How does a small helical protein grip a surface that mixes greasy side chains with charges of both signs? The target, a DUF2564 domain-containing protein from Paenibacillus, poses that problem. Burying hydrophobic groups pays, but displacing water from a charge is costly unless a partner replaces it.

Target: MSRKDSSMNEQTPLTQAQNSIDKLRHAVSQALSHPTDQSVEQAHTALERAQNAVDTAVLNETGANQQPVEFAQELLGEEMSRLNKLSAD

Starting minibinder: DALEELERFLRRFGRRLSRFKGLFREAIAAIRRSGGPTPDSIERLINLYRMFKFNVGFFESRFDERLRALLEEERRRRRRRRRRRRRRRRR

Computed backbone of the complex, before any changes:
């Protein structure tokens, strides 16, 4: 059992989830500050991508990386809640 | 209410910081129990630290947005009070 060397430079499922959540954060912030059909659609697309990346991390990260993945799930849920407030009429 | 939302945000962030503190302490204790750091235990600390930094970035962005919202709300309240006082005085 071991993860080899250079993991800081590799695209792991956890790293991919973090990148997707960061893009989601920016897209949601943009949609909240300038709500247009395009910005809202881009935020929903980023949410779907982030959800997929987080799901992949859940399936592929075990042991010591489970706790970082749980934080990613929490951040994803927070951005989803922010976006849902925008769609309330 | 923007002020209540800021208070809830700060409490949520505080709870998250407490969780990170506990996880860091647990990771350090595990290293001590095993007689020193190993590549695996170092990687676990790095991943935990990376996620901590990521959360701090979210906090900074969100806190700044909420401060701007509070300032704008106060400016709007001040303008509304001035308009209402002017309308009453013209009669």
């Amino acid at each position: 059992m071991s993860r080899k060397d250079s993991s800081m430079n590799e695209q792991t499922p956890l790293t991919q989830a973090q990148n997707s959540i960061d893009k989601l954060r920016h897209a949601v912030s943009q949609a909240l500050s300038h709500p247009t059909d395009q910005s809202v659609e881009q935020a929903h697309t980023a949410l779907e991508r982030a959800q997929n990346a987080v799901d992949t991390a859940v399936l592929n990260e075990t042991g010591a990386n489970q706790q970082p993945v749980e934080f990613a799930q929490e951040l994803l849920g927070e951005e989803m809640s922010r976006l849902n407030k925008l769609s309330a009429d | 209410d923007a002020l209540e939302e800021l208070e809830r945000f700060l409490r949520r962030f505080g709870r998250r910081l407490s969780r990170f503190k506990g996880l860091f302490r647990e990771a350090i204790a595990a290293i001590r129990r095993s007689g020193g750091p190993t590549p695996d235990s170092i990687e676990r600390l790095i991943n935990l630290y990376r996620m901590f930094k990521f959360n701090v970035g979210f906090f900074e962005s969100r806190f700044d947005e909420r401060l701007r919202a509070l300032l704008e709300e106060e400016r709007r309240r001040r303008r509304r009070r001035r308009r209402r006082r002017r309308r009453r005085r013209r009669r």

The site is mostly helical, with target I21, P68, F71 and L75 lying near target R25, E74, E78, E79 and R82. Every structure and binding outcome here is computed, not measured. Each candidate modifies the baseline, the best design so far, and residues belong to the binder unless marked as the target's.

## Candidate 1: E65L

Problem: E65, on helix 2, hydrogen-bonds to target S29 and forms a salt bridge with target R82. How does E65L change binding?

Solution: It erodes predicted binding, so the baseline stands. The binder cannot be placed reliably, probably because leucine can make neither polar interaction.

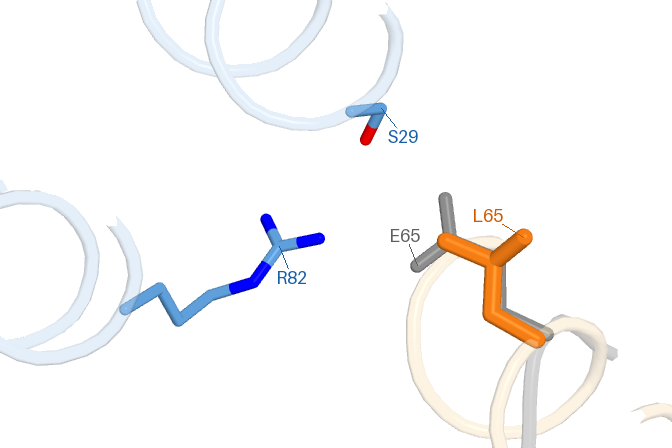
E65L laid onto the earlier pose by target S29 and R82, with the old side chain gray, the new one orange and target residues blue. Only one of the repeated predictions is pictured each time, with dashes for its possible hydrogen bonds; the text counts only contacts that most of the models share.

## Candidate 2: F20V

Problem: F20, on helix 1, rests against target F71. Should we keep F20V, cut it, or stay indifferent?

Solution: Cut it; predicted binding worsens and the pose becomes uncertain. Short, branched valine may fit here less well than phenylalanine.

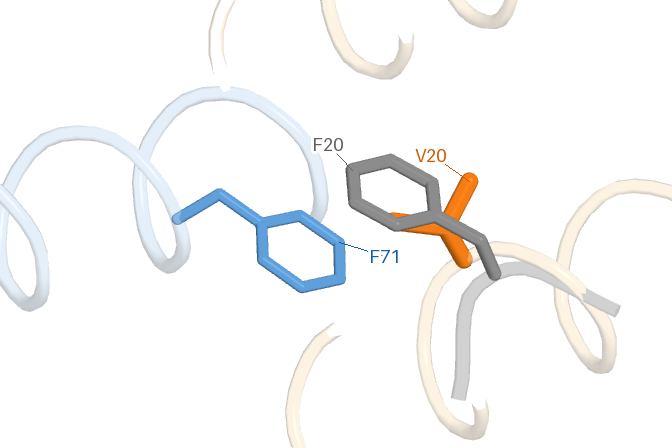
F20V laid onto the earlier pose by target F71.

## Candidate 3: F20W, L23M, R62M

Problem: F20 touches target F71, and L23, on the same helix, touches target Q67 and F71. On helix 2, R62 pairs with target E78 and E79 but lies against positive target R82. How do F20W, L23M and R62M look together?

Solution: Poor; modelled binding deteriorates, and we discard them. Without a dependable pose, we cannot separate tryptophan's added bulk from the effects of the methionines.

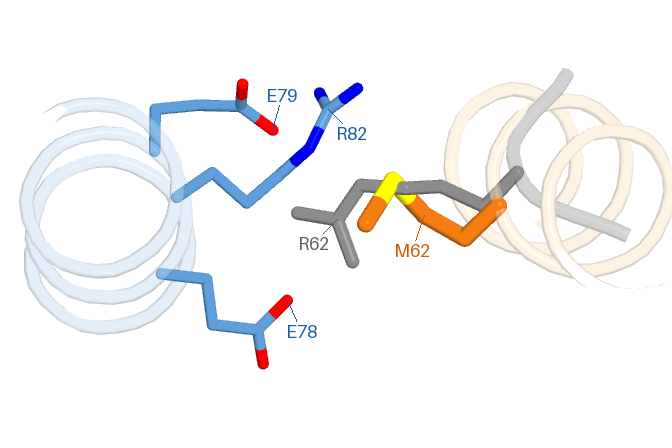
R62M laid onto the earlier pose by target E78, E79 and R82.

## Candidate 4: R16K

Problem: R16, on helix 1, leans on target F71 and forms salt bridges with target E74 and E78. Does R16K make the binder stickier?

Solution: Yes, stickier by prediction, and this becomes the baseline. K16 retains only the bridge to target E78, while L48 gains contact with target P68. The slimmer cation may let the helices settle differently, though the contacts do not clearly explain the gain.

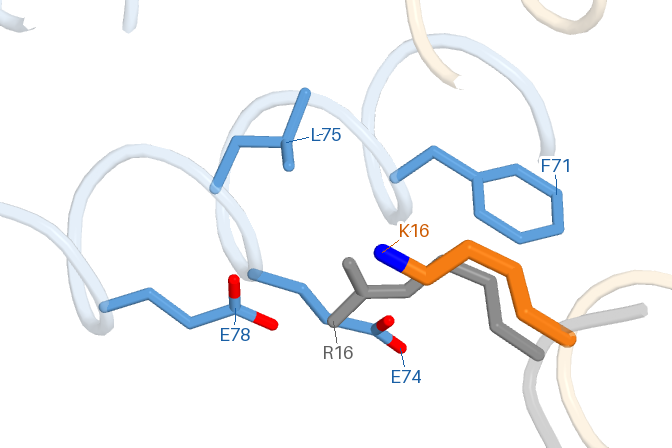
R16K with target F71, E74, L75 and E78.

## Candidate 5: R44L, F58K, E65W

Problem: Along helix 2, R44 touches target A64, F58 covers target I21, R25, L75 and E79, and E65 engages target S29 and R82. With R44L, F58K and E65W, would binding remain the same?

Solution: No, it is predicted to fall sharply, and the baseline holds. No convincing pose emerges. Replacing a well-packed ring with a charge and removing glutamate's polar bonds are both plausible causes.

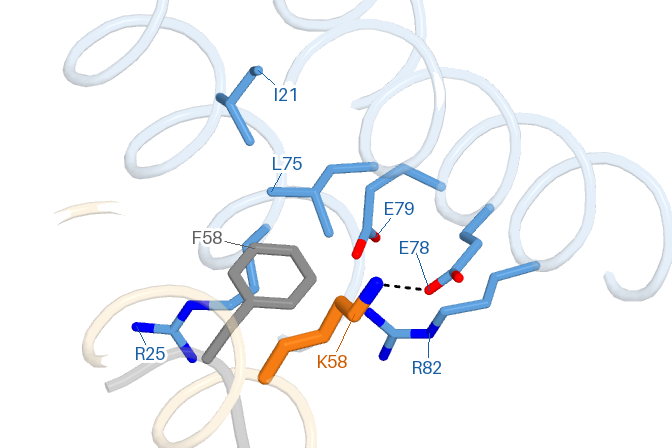
F58K with target I21, R25, L75, E78, E79 and R82.

## Candidate 6: R19K, L48M, E65V

Problem: R19, on helix 1, lies on target F71 and pairs with target E74. L48, on helix 2, meets target P68, and E65 still engages target S29 and R82. Do R19K, L48M and E65V make a weaker binder?

Solution: Yes, far weaker in the model, with no trustworthy pose, so we drop them. Every hydrophobic replacement of E65 has accompanied a loss, suggesting its polar group matters, although only E65L isolates that position.

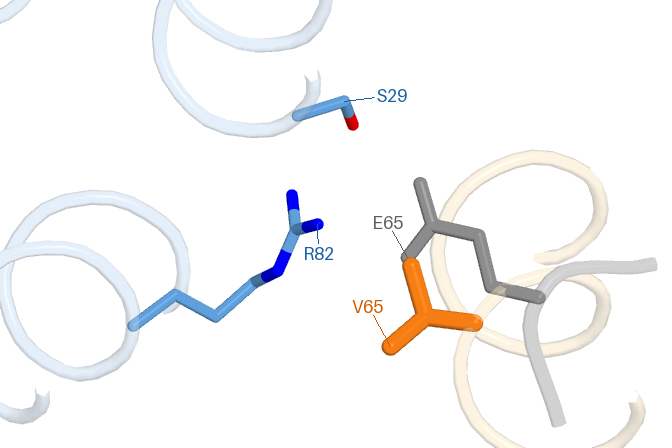
E65V laid onto the earlier pose by target S29 and R82.

## Candidate 7: F58Y

Problem: F58 sits against target I21, R25, L75 and E79. What does F58Y do to binding?

Solution: It boosts predicted binding, giving a new baseline. Y58 stays against target R25, L75 and E79, leaves target I21, and hydrogen-bonds to target E79. Tyrosine likely suits this boundary by offering a ring to the greasy side and a hydroxyl to the acid. E65 gains a salt bridge with target R25, while the K16 bridge, L48's packing and S61's hydrogen bond to target R25 disappear.

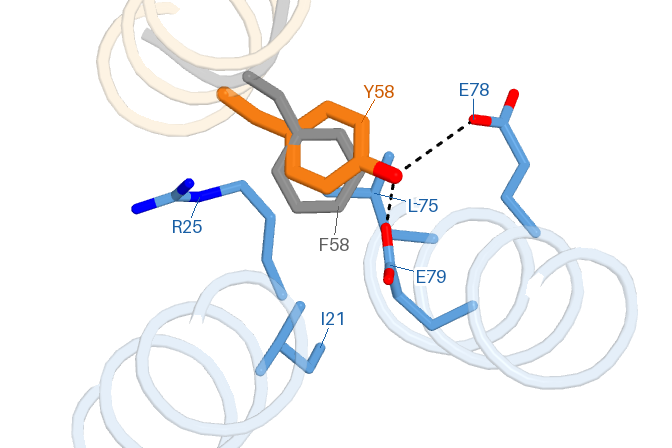
F58Y with target I21, R25, L75, E78 and E79.

## Candidate 8: M51Y, Y58E, R62N

Problem: On helix 2, M51 nestles among target L14, Q18, P68 and F71. Y58 contacts target R25, L75 and E79, and R62 lies against target R25 and R82. What is your call on M51Y, Y58E and R62N?

Solution: Cut them; computed binding worsens greatly and the placement is unreliable. Glutamate at 58 removes the ring and could repel target E79, while tyrosine may crowd position 51. Neither effect is isolated.

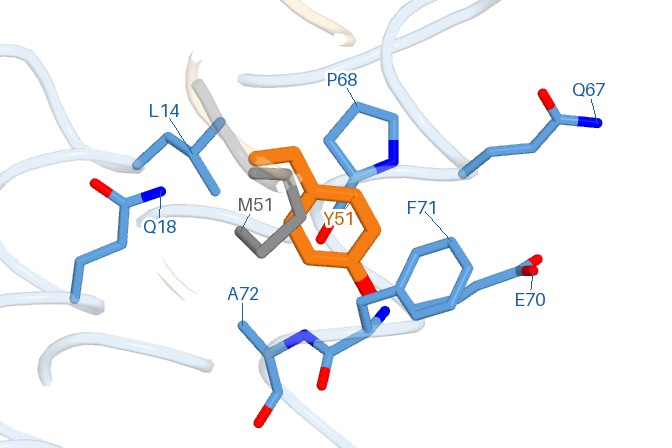
M51Y laid onto the earlier pose near target L14, Q18, P68 and F71.

## Candidate 9: R8E

Problem: R8, on helix 1, has no lasting contact with the target. How does R8E look for binding?

Solution: Unremarkable, with predicted binding about unchanged, so R8 stays. E8 also makes no regular contact, which probably explains why reversing the charge matters so little.

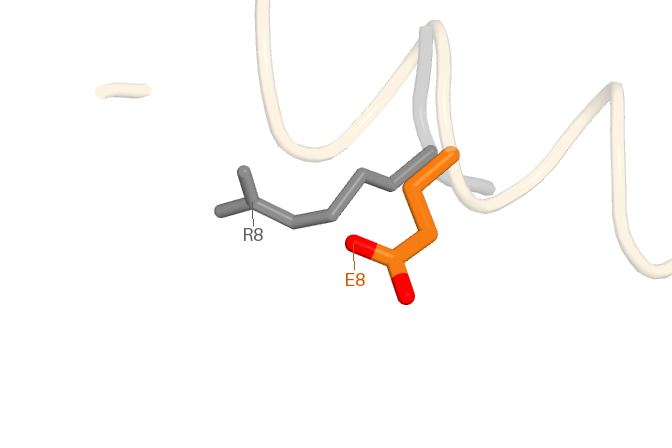
R8E, with no target residue close enough to be drawn.

## Candidate 10: L23Y, N55L, F59Y

Problem: L23 touches target Q67 and F71. On helix 2, N55 only grazes target F71 and L75, and F59 has no consistent partner. Do L23Y, N55L and F59Y make the binder stickier?

Solution: Yes, the prediction is stickier, and all three enter the baseline. Y23 keeps leucine's partners, L55 settles onto target F71 and L75, and Y59 meets target L75 while hydrogen-bonding to target E78. K16 also reaches target L75 and E78, and Y58 regains target I21, though M51 loses target Q18. Fuller coverage of the hydrophobic patch is a likely reason, but no single substitution can take the credit.

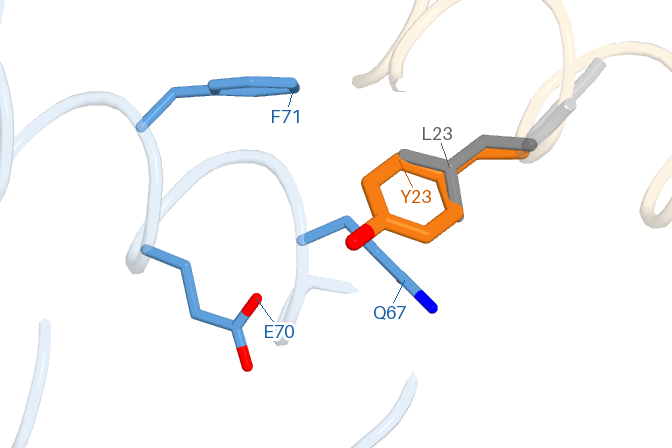
L23Y with target Q67, E70 and F71.

## Candidate 11: M51I

Problem: M51 rests on target P68 and F71. If M51I were the only difference, would binding remain the same?

Solution: No, it is expected to decrease, and we keep methionine. I51 touches the same residues, so the contacts leave the loss unexplained. Branched isoleucine may adapt slightly less well than a flexible chain.

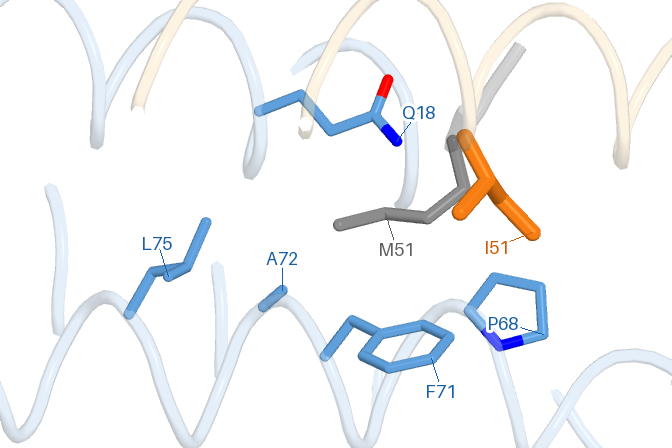
M51I with target Q18, P68, F71, A72 and L75.

## Candidate 12: E5K, I46M, R50P

Problem: E5 on helix 1 and I46 on helix 2 have no regular target partners, and R50 only brushes target Q18. Do E5K, I46M and R50P weaken the binder?

Solution: Yes, it is modelled as weaker, so the baseline stands. None of the new residues holds a target contact. N47 gains target A64, but L55 leaves target F71 and R62 loses its bridge to target E78. Proline lacks a backbone amide hydrogen and may distort helix 2, though it is not tested alone.

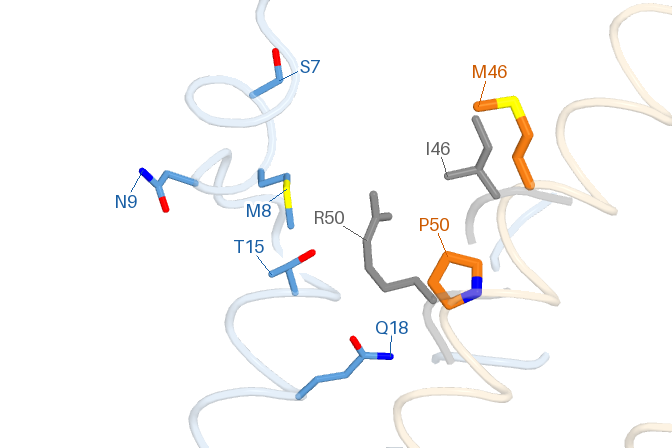
R50P and I46M with target S7, M8, N9, T15 and Q18.

## Candidate 13: Y23H, Y59F, R62E

Problem: Y23 lies on target Q67 and F71, and Y59 engages target L75 and E78. R62 pairs with target E78 and E79 while touching target R25 and R82. How do Y23H, Y59F and R62E change binding?

Solution: They erode predicted binding and are discarded. H23 keeps its partners, but F59 disengages and E62 only skims target R25. F54, Y58 and S61 each lose some packing too. Removing the hydroxyl and bringing a negative charge near the target's acids may both contribute.

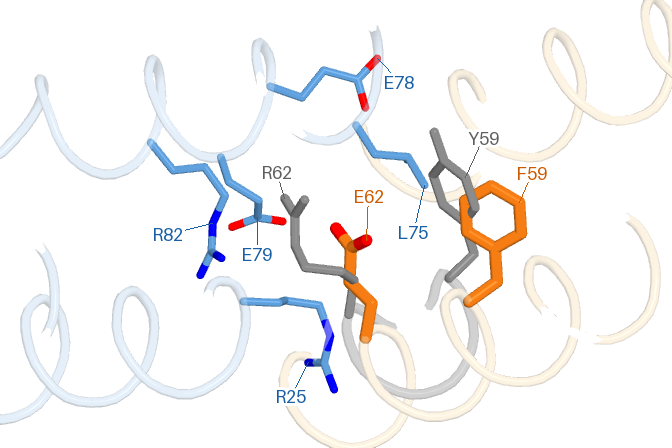
R62E and Y59F with target R25, L75, E78, E79 and R82.

## Candidate 14: F9L, R11E, M51I

Problem: On helix 1, F9 grazes target E78 and R11 has no stable partner. M51 lies on target P68 and F71. Do we keep F9L, R11E and M51I?

Solution: We are indifferent; predicted binding is roughly flat, and the baseline remains. L9 and E11 hold no contacts, and I51 keeps methionine's. Salt bridges from R12 to target E78 and from K16 to target E74 vanish. The other substitutions may offset the cost of M51I, but the contacts do not show how.

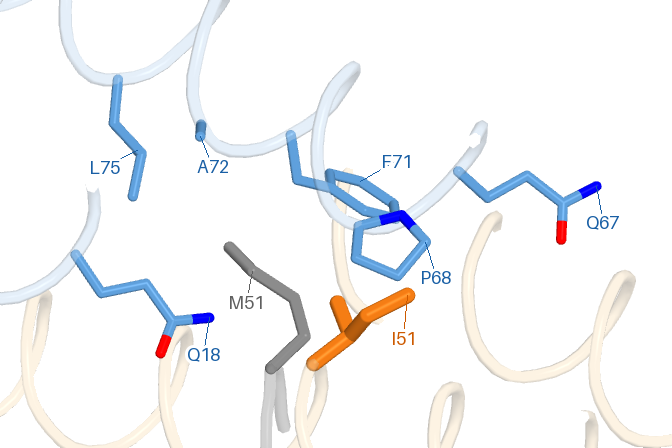
M51I with target Q18, Q67, P68, F71, A72 and L75.

## Candidate 15: F54L

Problem: F54, on helix 2, spans target Q18, I21 and L75. How does F54L look?

Solution: Very poor; computed binding drops steeply, so F54 stays. L54 touches target Q18 and D22 but misses both hydrophobic partners. K16, L55 and Y58 also lose hydrophobic contacts, while E26, R50 and M51 gain contacts with target glutamines. The ring's reach and breadth apparently help seat the whole interface.

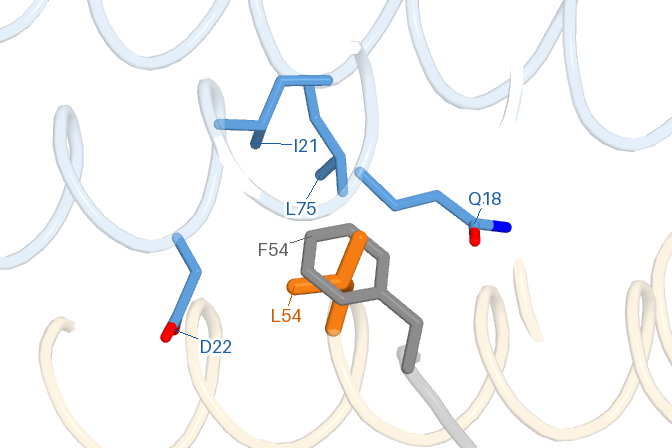
F54L with target Q18, I21, D22 and L75.

## Candidate 16: D40E, G57K, R62G

Problem: D40 and G57, on helix 2, have no lasting target contacts. R62 bridges to target E78 and E79 beside target R25 and R82. Do D40E, G57K and R62G make the binder stickier?

Solution: Yes, stickier in the model, and we adopt all three. E40 stays unengaged, while K57 brushes target D22 and G62 brushes target R25. N47 gains packing on target A64 and E65 on target R25, although L55 and Y58 lose some packing and Y59 loses its hydrogen bond. Lysine may steady the helix, and glycine may relieve crowding and repulsion near target R82. Other replacements of R62 accompanied losses, however, so removing its charge is no established cure.

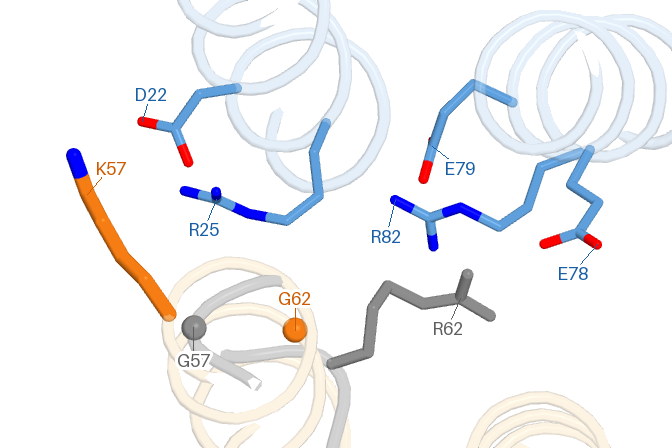
R62G and G57K with target D22, R25, E78, E79 and R82.

## Candidate 17: E43F, R44T, M51F

Problem: On helix 2, E43 touches target A64, R44 hydrogen-bonds to target Q67, and M51 rests on target P68 and F71. With E43F, R44T and M51F, would binding remain the same?

Solution: No, it is predicted to decrease greatly, so we reject them. F43 only skims target N65, and T44 touches target A64 in place of Q67. N47 trades its hold on target A64 for a hydrogen bond to target N65. F51 spreads across target L14, Q18, P68, F71, A72 and L75, so more contact need not mean a better fit. Its bulk or the disturbed loop contacts could be responsible.

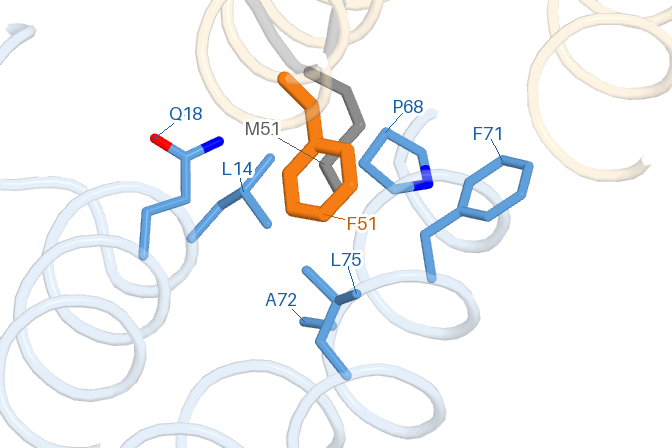
M51F with target L14, Q18, P68, F71, A72 and L75.

## What the target wants

Candidate 16 is the best design, with a confidently modelled interface and far better predicted binding than the start. It carries R16K, L23Y, D40E, N55L, G57K, F58Y, F59Y and R62G.

Final sequence: DALEELERFLRRFGRKLSRFKGYFREAIAAIRRSGGPTPESIERLINLYRMFKFLVKYYESGFDERLRALLEEERRRRRRRRRRRRRRRRR

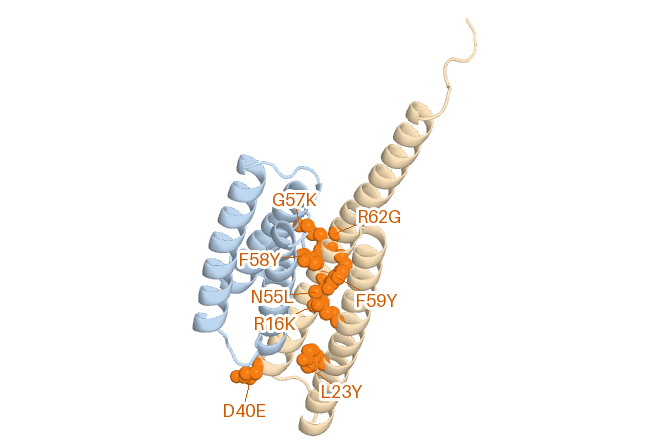
The final complex, with the target pale blue, the binder pale orange and side chains that differ from the start as orange spheres.

The predictions favor an aromatic center on helix 2: F54 against target I21 and L75, and Y58 sharing that patch while hydrogen-bonding to target E79. Flexible M51 suits target P68 and F71. Y23 and Y59 extend the cover over target F71 and L75, though their benefit appears only as part of a group.

Around that center, the predictions favor matched polar groups. R12, K16 and R19 face target E74 and E78, R44 and N47 hydrogen-bond to target Q67 and A64, and E65 engages target R25, H26 and S29. Position 62 can do without its salt bridges.

The predictions argue against shrinking F54 or F20 and against making position 65 hydrophobic. With less certainty, because these substitutions come in groups, they also discourage a charge at 58, an aromatic ring at 51 and proline within helix 2.